Interviewer: The target is an iron-binding protein from Paenibacillaceae: MSKVKITKYDEGPFVIQGSFELVDGSGNTFQTSDTIAVCRCGQSKTQPFCDATHKTCGFREASSAQ

The starting antibody Fv, numbered sequentially along each chain, is: VH: QVQLQQSGAELMNPGASVKISCKSTGYIKGFSDTEWVKQRPGHGLEWMGEIYPITLITNHNEKFKGKAIFTADASSNTAYMELSSLTSEDSAVYYCARGATYKGILEYYWGQGTLVTVSA VL: DVLMTQTPLSLPVSLGDQASISCRSSQTLLSSYGVNLLEWYLQKPGQSPKLLIYKASNRYSGVPDRVSGSGSGTDFTLKISRVEAEDLGVYYCFQIHDYPHTFGGGTKLEIK

Structure prediction before any mutation:
């Protein structure tokens, strides 16, 4: 299997692409496609998934891989 | 440099549908959306909604639910808006815009506009 | 929907004048992250809108220092310290704090 790619976008979500399973803390599996966006701003109305609230809340974060 | 190229002007009959394209050339580094804006002749600007091409997340202005459908093809860097059941109220210039922040720097670009004229 | 009220609707000036445009929102635009989610745009005849100011006071790339934005919460101002011919057109404020995002009605900056 190819590596799953997780992209951290500045002031935006994690985007996860590939073959993966997203589970909650009790081990139950979320229904997902092969490309999803995961909230990083903490304020999405559809947690854990991005709904673009990072834009409407003014989420600030920038970082680069070294 | 990034440019947004929209499809050309359309003259449409009432009741028809039209699909407007917005193609990006160049690369926007952040997590960007495509937004759609309507401007009727002699009027101001009206936000219609947005689509994120990578994830296909969409947000609509409720006024345009059932009127406008947003789609995107990330592999061709093209977003689309389809307008259905056209009336004279749909005669307007439609703009696309794209933007994102990368390392604290905002990039934001507008298409040239697409004139849609619906015959009376 | 958040109502955005711009005043004045028309602002006649002479070149070199100072210009001031007001935008008032019906709800606060100050986000939970402490950011005012208000933008200013200029549209010249026959052209697409162009972003001037984002986050209430940040100048977009290429916008001259004579153009500035200020304000917080519900009251925002765009100022032009010395109007030049390239500044003429219609100015719009735009909020991205709530869905749907909404524009102000516009302020036309024109020669007396």
């Amino acid at each position: 299997m190819s590596k799953v790619k997780i992209t951290k976008y500045d002031e935006g979500p994690f985007v996860i692409q590939g073959s993966f399973e997203l589970v909650d803390g009790s081990g139950n599996t979320f229904q997902t496609s092969d490309t999803i966006a995961v909230c990083r701003c903490g304020q999405s109305k559809t947690q854990p998934f991005c709904d673009a609230t990072h834009k409407t809340c003014g989420f600030r974060e920038a970082s680069s891989a070294q | 440099q990034v440019q947004l190229q929209q499809s050309g002007a359309e003259l449409m009959n009432p009741g028809a549908s039209v699909k407007i394209s917005c193609k990006s050339t160049g690369y926007i580094k952040g997590f960007s959306d495509t937004e759609w804006v309507k401007q009727r002749p002699g009027h101001g600007l009206e936000w219609m909604g947005e689509i994120y091409p990578i994830t296909l997340i969409t947000n609509h202005n409720e006024k345009f639910k059932g009127k406008a459908i947003f789609t995107a093809d990330a592999s061709s860097n093209t977003a689309y808006m389809e307008l259905s059941s056209l009336t004279s109220e749909d005669s307007a210039v439609y703009y696309c815009a794209r933007g994102a922040t990368y390392k604290g720097i905002l990039e934001y670009y507008w298409g040239q506009g697409t004139l849609v004229t619906v015959s009376a | 929907d958040v109502l955005m009220t711009q005043t004045p609707l028309s602002l006649p000036v002479s070149l070199g004048d100072q210009a001031s445009i007001s935008c008032r929102s019906s709800q606060t635009l100050l986000s939970s992250y402490g950011v005012n989610l208000l933008e200013w745009y200029l549209q010249k005849p026959g052209q697409s809108p162009k972003l001037l100011i984002y986050k209430a006071s940040n100048r977009y790339s290429g916008v001259p220092d004579r153009v500035s934005g200020s304000g917080s919460g519900t009251d925002f101002t765009l100022k032009i310290s010395r109007v030049e011919a390239e500044d003429l057109g219609v100015y719009y404020c735009f909020q991205i704090h709530d869905y749907p995002h909404t524009f102000g009605g516009g302020t036309k900056l024109e020669i007396k």

How does it sit?

Designer: Every complex here is a model, so structures and binding outcomes are predictions, not measurements. Heavy-chain Asp33, Glu35 and Glu50 form salt bridges with target Lys55, while heavy-chain Phe31 rests against target Tyr9, Pro13, Val15 and His54. The light chain's first loop covers target Thr56 through Arg60.

Interviewer: What comes of the first round, heavy-chain Y52H+Y102V?

Designer: Tyr52 lies against target Ala52, and Tyr102 grazes target Asp10. Predicted affinity is essentially unchanged. His52 finds no steady partner and Val102 still grazes Asp10. Salt bridges lost and gained elsewhere may cancel out.

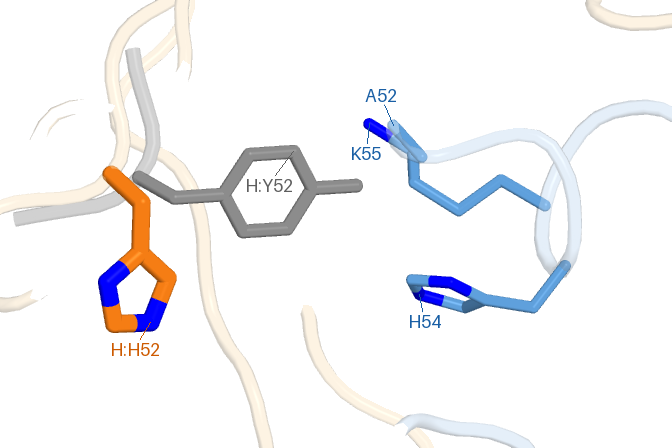
Heavy-chain Y52H near target Ala52 and Lys55, with the old side chain gray, the new orange and the target blue. Here and below, any dashes link polar atoms that lie close in one sampled model; some don't hold up in repeat predictions, and the text doesn't count them.

Interviewer: And heavy-chain T55I+T58V?

Designer: Thr55 brushes target Ile36 and Ala37; Thr58 has no stable contact. Predicted binding holds level. Ile55 packs against that hydrophobic pair, apparently to little net effect, and Val58 stays uninvolved.

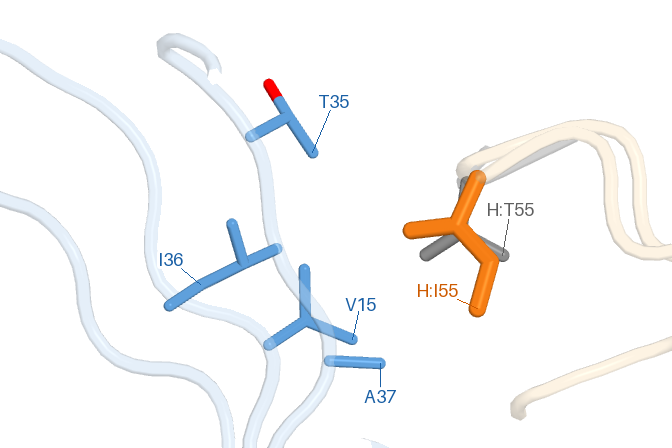
Heavy-chain T55I beside target Ile36 and Ala37.

Interviewer: What about light-chain S32I+H97S?

Designer: Ser32 hydrogen-bonds to target Gln43, and His97 skims target Thr56. The modelled interface is about as good as before. Ile32 replaces the bond with packing, perhaps an even trade, while Ser97 remains marginal.

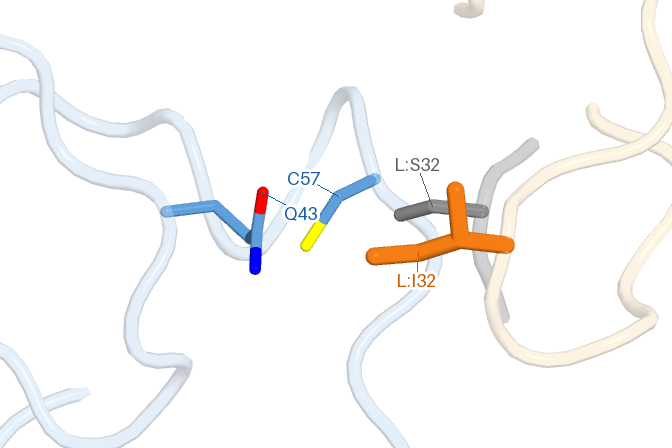
Light-chain S32I beside target Gln43.

Interviewer: How does heavy-chain F31T+E50Y fare?

Designer: Phe31 covers the patch around target Tyr9, and Glu50 pairs with target Lys55. The mutations are predicted to impair binding. No reliable pose emerges, so the new contacts are unknown. Losing both an aromatic ring and a complementary charge is the likely cause.

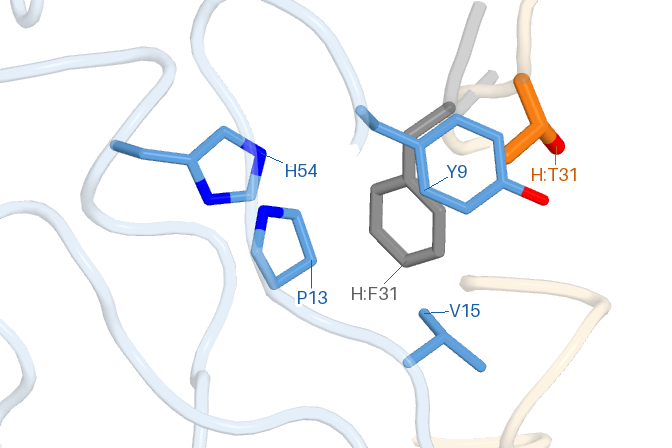
Heavy-chain F31T with target Tyr9, Pro13, Val15 and His54.

Interviewer: Next is heavy-chain K103N + light-chain Y99R.

Designer: Lys103 hydrogen-bonds to target Ser64 and, through its backbone, Asp10; Tyr99 leans on target Thr56. Predicted affinity increases, making this the best design so far. Asn103 makes backbone bonds to target Asp10 and Glu11 and touches Ala62. Arg99 keeps the Thr56 contact and reaches target Ala52's backbone with a hydrogen bond. Either added bond could explain the gain.

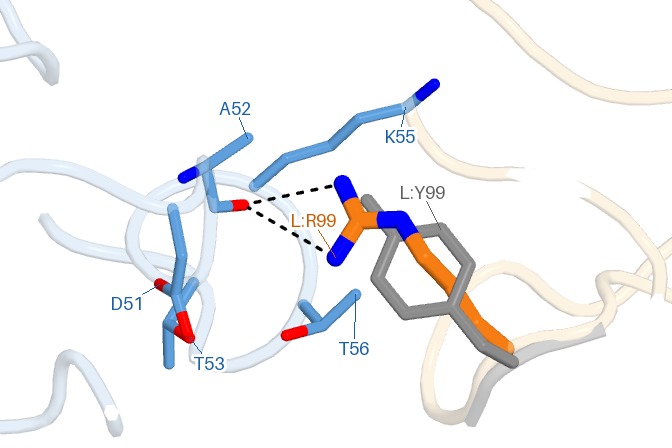
Light-chain Y99R near target Ala52 and Thr56.

Interviewer: On that background, heavy-chain F31I+T55V?

Designer: Phe31 still covers its patch, and Thr55 skirts the target strands around Ile36. Predicted binding is weaker. Val55 packs against target Ile36 and Ala37, but Ile31 holds only Tyr9 and Pro13, dropping Val15 and His54. This broad patch probably needs a ring to span it.

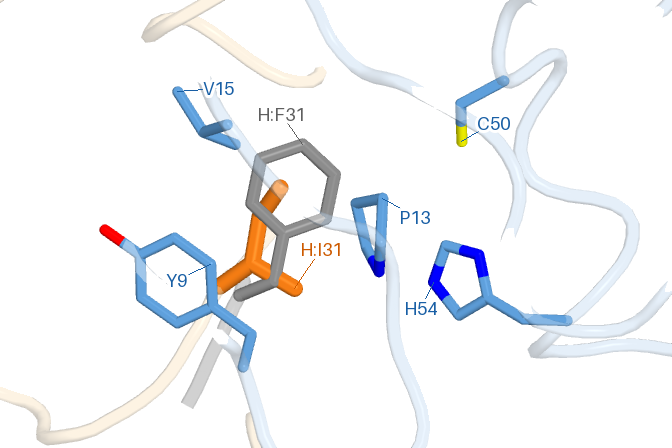
Heavy-chain F31I with target Tyr9, Pro13, Val15 and His54.

Interviewer: What happens with heavy-chain G30L+T101I?

Designer: Gly30 just reaches target Tyr9, and Thr101 now only brushes target Asp10 and Glu11. The modelled interface deteriorates. Leu30 gains nothing, and Ile101 presses against Glu11. A hydrophobic group may suit that acidic loop poorly, or the binder may miss glycine's flexibility.

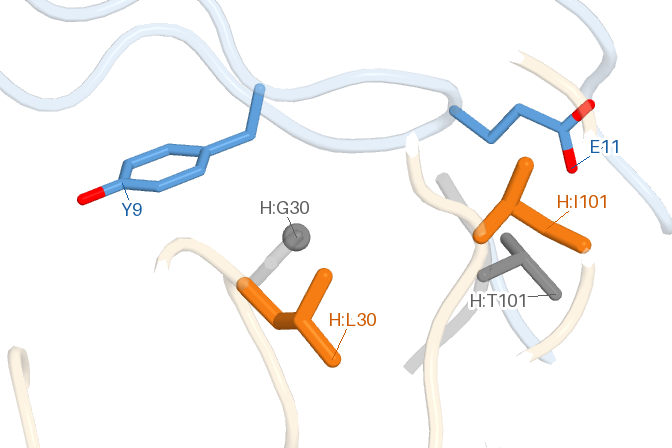
Heavy-chain T101I and G30L near target Glu11 and Tyr9.

Interviewer: And light-chain S31R+R99Q?

Designer: Ser31 and Arg99 hydrogen-bond to the backbones of target Cys57 and Ala52, respectively. Predicted affinity is far lower. Arg31 touches Cys57 without bonding, Gln99 loses steady contact, and heavy-chain Ile57 lets go of target Cys50 and Asp51. Removing both polar anchors plausibly loosens the fit.

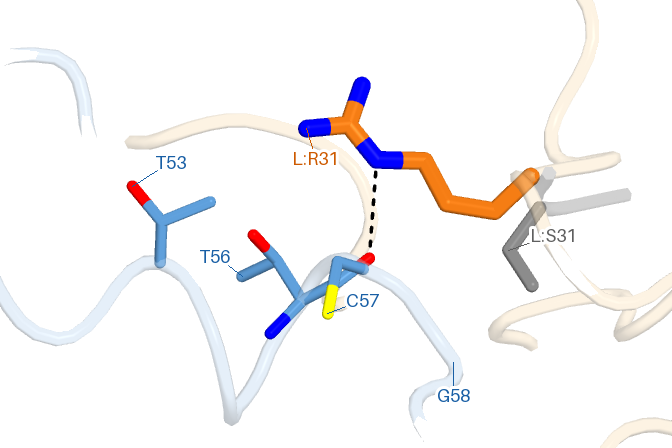
Light-chain S31R near target Thr56 and Cys57.

Interviewer: What of light-chain S31N+Y33F?

Designer: Ser31 holds target Cys57, while Tyr33 bonds to target Cys41's backbone and covers Cys57 through Phe59. Predicted binding is much weaker. Asn31 keeps its bond and Phe33 its packing, but without the hydroxyl the Cys41 bond disappears, and light-chain Ser32 releases target Gln43. Those losses may matter, as may crowding by asparagine.

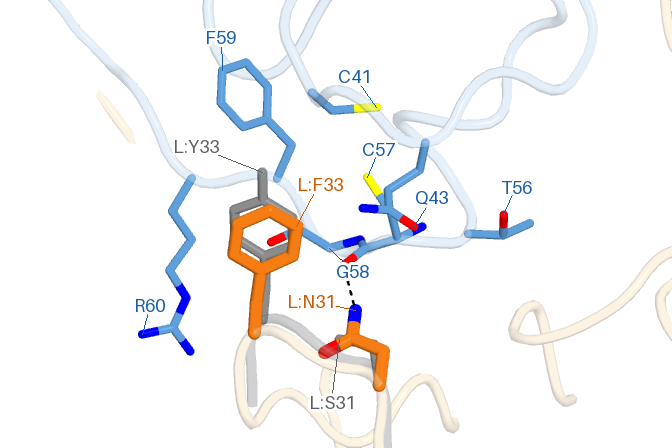
Light-chain Y33F and S31N near target Cys41, Gln43 and Cys57.

Interviewer: How about light-chain Y33W+V35Q?

Designer: Tyr33 has those same contacts, and Val35 hardly reaches target Gly58. The pair is predicted to improve binding and is carried forward. Trp33 gives up the Cys41 bond but bonds backbone to backbone with target Cys57 and extends its packing to Arg60, which Gln35 also meets. Wider coverage of this loop probably outweighs the loss.

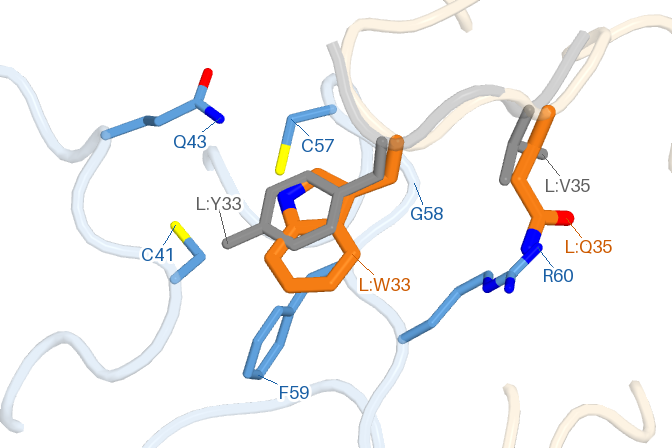
Light-chain Y33W and V35Q along target Cys57 through Arg60.

Interviewer: Then heavy-chain N59H + light-chain H97V?

Designer: Asn59 bonds to target Asp51's backbone, and His97 skims target Thr56. The modelled interface improves, giving a new best design so far. His59 keeps the bond, Val97 stays peripheral, and some packing elsewhere is lost, so the contacts don't explain the gain.

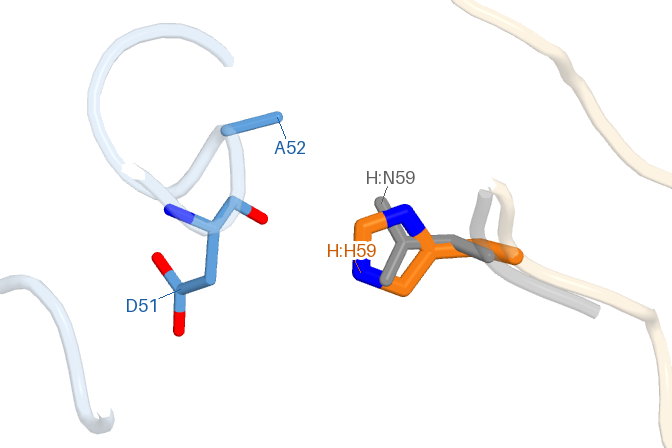
Heavy-chain N59H beside target Asp51 and Ala52.

Interviewer: What does heavy-chain G30F+Y52L do?

Designer: Gly30 borders target Tyr9, and Tyr52 rests on target Ala52. Predicted affinity decreases sharply. Phe30 adds little. Leu52 spreads over target Cys50 through Ala52, but heavy-chain His59 loses its Asp51 bond and heavy-chain Ile57 leaves Cys50. The new packing seems to come at its neighbours' expense, though replacing glycine again may contribute.

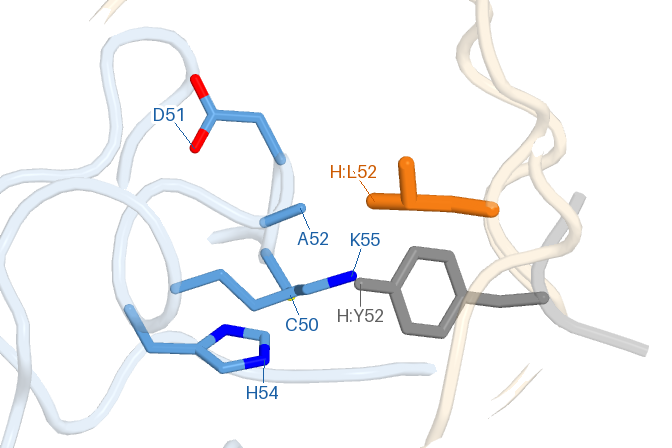
Heavy-chain Y52L near target Cys50, Asp51 and Ala52.

Interviewer: And the reversion, light-chain W33Y+Q35V?

Designer: Trp33 spans target Cys57 through Arg60, with backbone bonds at both ends, and Gln35 now bonds to target Gly58's backbone. Predicted affinity is lower. Tyr33 regains target Cys41 but loses Arg60, and Val35 cannot make the Gly58 bond. Heavy-chain bonds to target Glu11 also vanish. This supports the tryptophan and glutamine pair without separating their contributions.

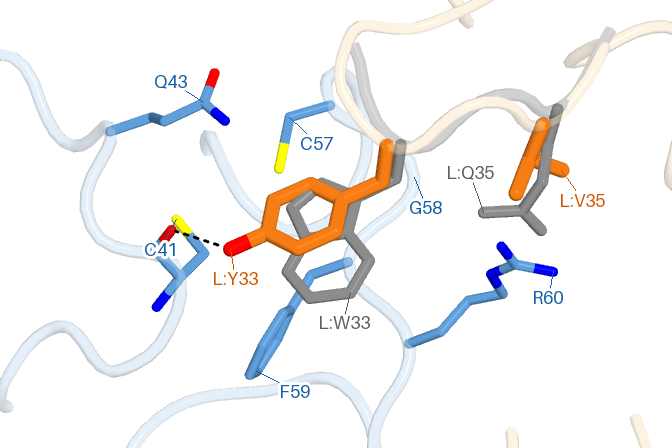
Light-chain W33Y and Q35V near target Cys41, Gly58 and Arg60.

Interviewer: What about heavy-chain I54A + light-chain L37G?

Designer: Ile54 lightly touches target Tyr9, Val15, Gln17 and Thr35; Leu37 sits against target Thr56. The modelled interface deteriorates badly. Ala54 only grazes Thr35, Gly37 has no lasting contact, and the heavy chain's backbone bonds to target Glu11 go. The larger side chains may brace the binder's loops.

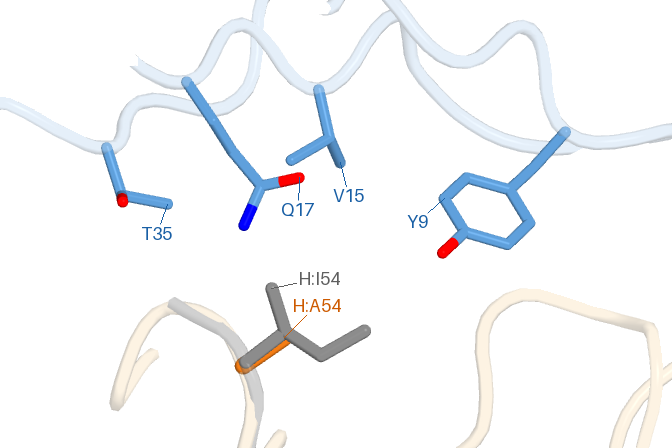
Heavy-chain I54A with target Tyr9, Val15, Gln17 and Thr35.

Interviewer: And light-chain S31R+Q35L?

Designer: Ser31 and Gln35 bond to the backbones of target Cys57 and Gly58, respectively. Predicted binding weakens. Both replacements keep the packing but lose the bonds, and light-chain Trp33 loses its own Cys57 bond. Packing alone appears insufficient along this exposed backbone.

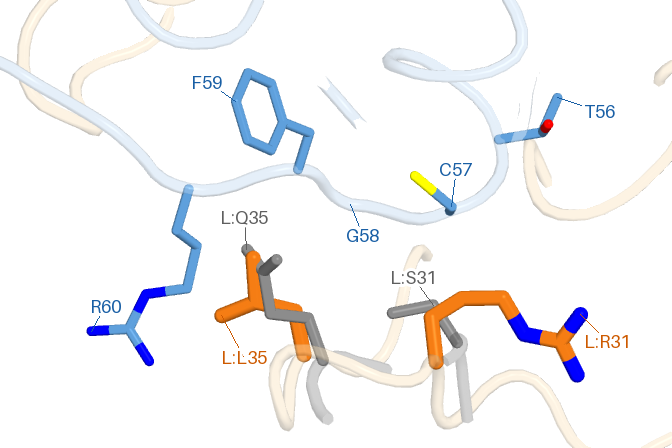
Light-chain Q35L and S31R near target Cys57, Gly58 and Arg60.

Interviewer: Which design is best overall?

Designer: The one combining heavy-chain N59H+K103N with light-chain Y33W+V35Q+H97V+Y99R, whose interface is confidently modelled and whose predicted binding is far stronger than at the start: VH: QVQLQQSGAELMNPGASVKISCKSTGYIKGFSDTEWVKQRPGHGLEWMGEIYPITLITHHNEKFKGKAIFTADASSNTAYMELSSLTSEDSAVYYCARGATYNGILEYYWGQGTLVTVSA VL: DVLMTQTPLSLPVSLGDQASISCRSSQTLLSSWGQNLLEWYLQKPGQSPKLLIYKASNRYSGVPDRVSGSGSGTDFTLKISRVEAEDLGVYYCFQIVDRPHTFGGGTKLEIK

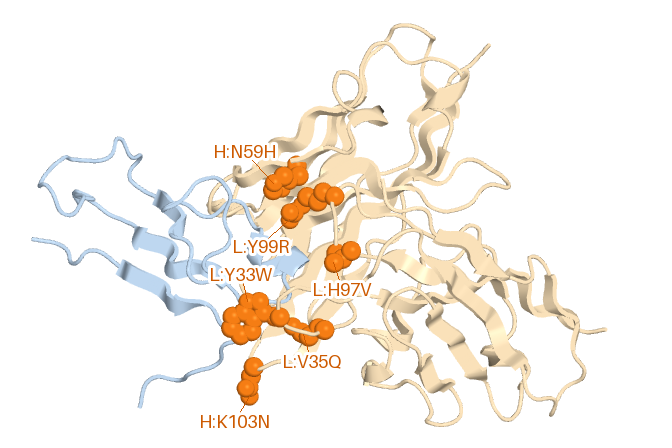
The final complex, with the target pale blue, the binder pale orange and changed side chains as orange spheres.

Interviewer: So what does this target want from a binder?

Designer: The predictions favor acidic heavy-chain residues 33, 35 and 50 around target Lys55, and an aromatic ring at heavy-chain 31 over the Tyr9 patch. They also favor hydrogen bonds along the target's loops: heavy-chain His59 to Asp51, the backbone of heavy-chain Asn103 and Gly104 to Glu11, and light-chain Arg99 to Ala52. Target Cys57 through Arg60 suits a small serine at light-chain 31, a broad tryptophan at 33 and a polar glutamine at 35.

They argue against enlarging heavy-chain Gly30 or light-chain Ser31, trimming heavy-chain Phe31, Ile54 or light-chain Leu37, and trading bonds to the target's backbone for packing alone. Since the mutations come in pairs, each single-position preference remains an inference.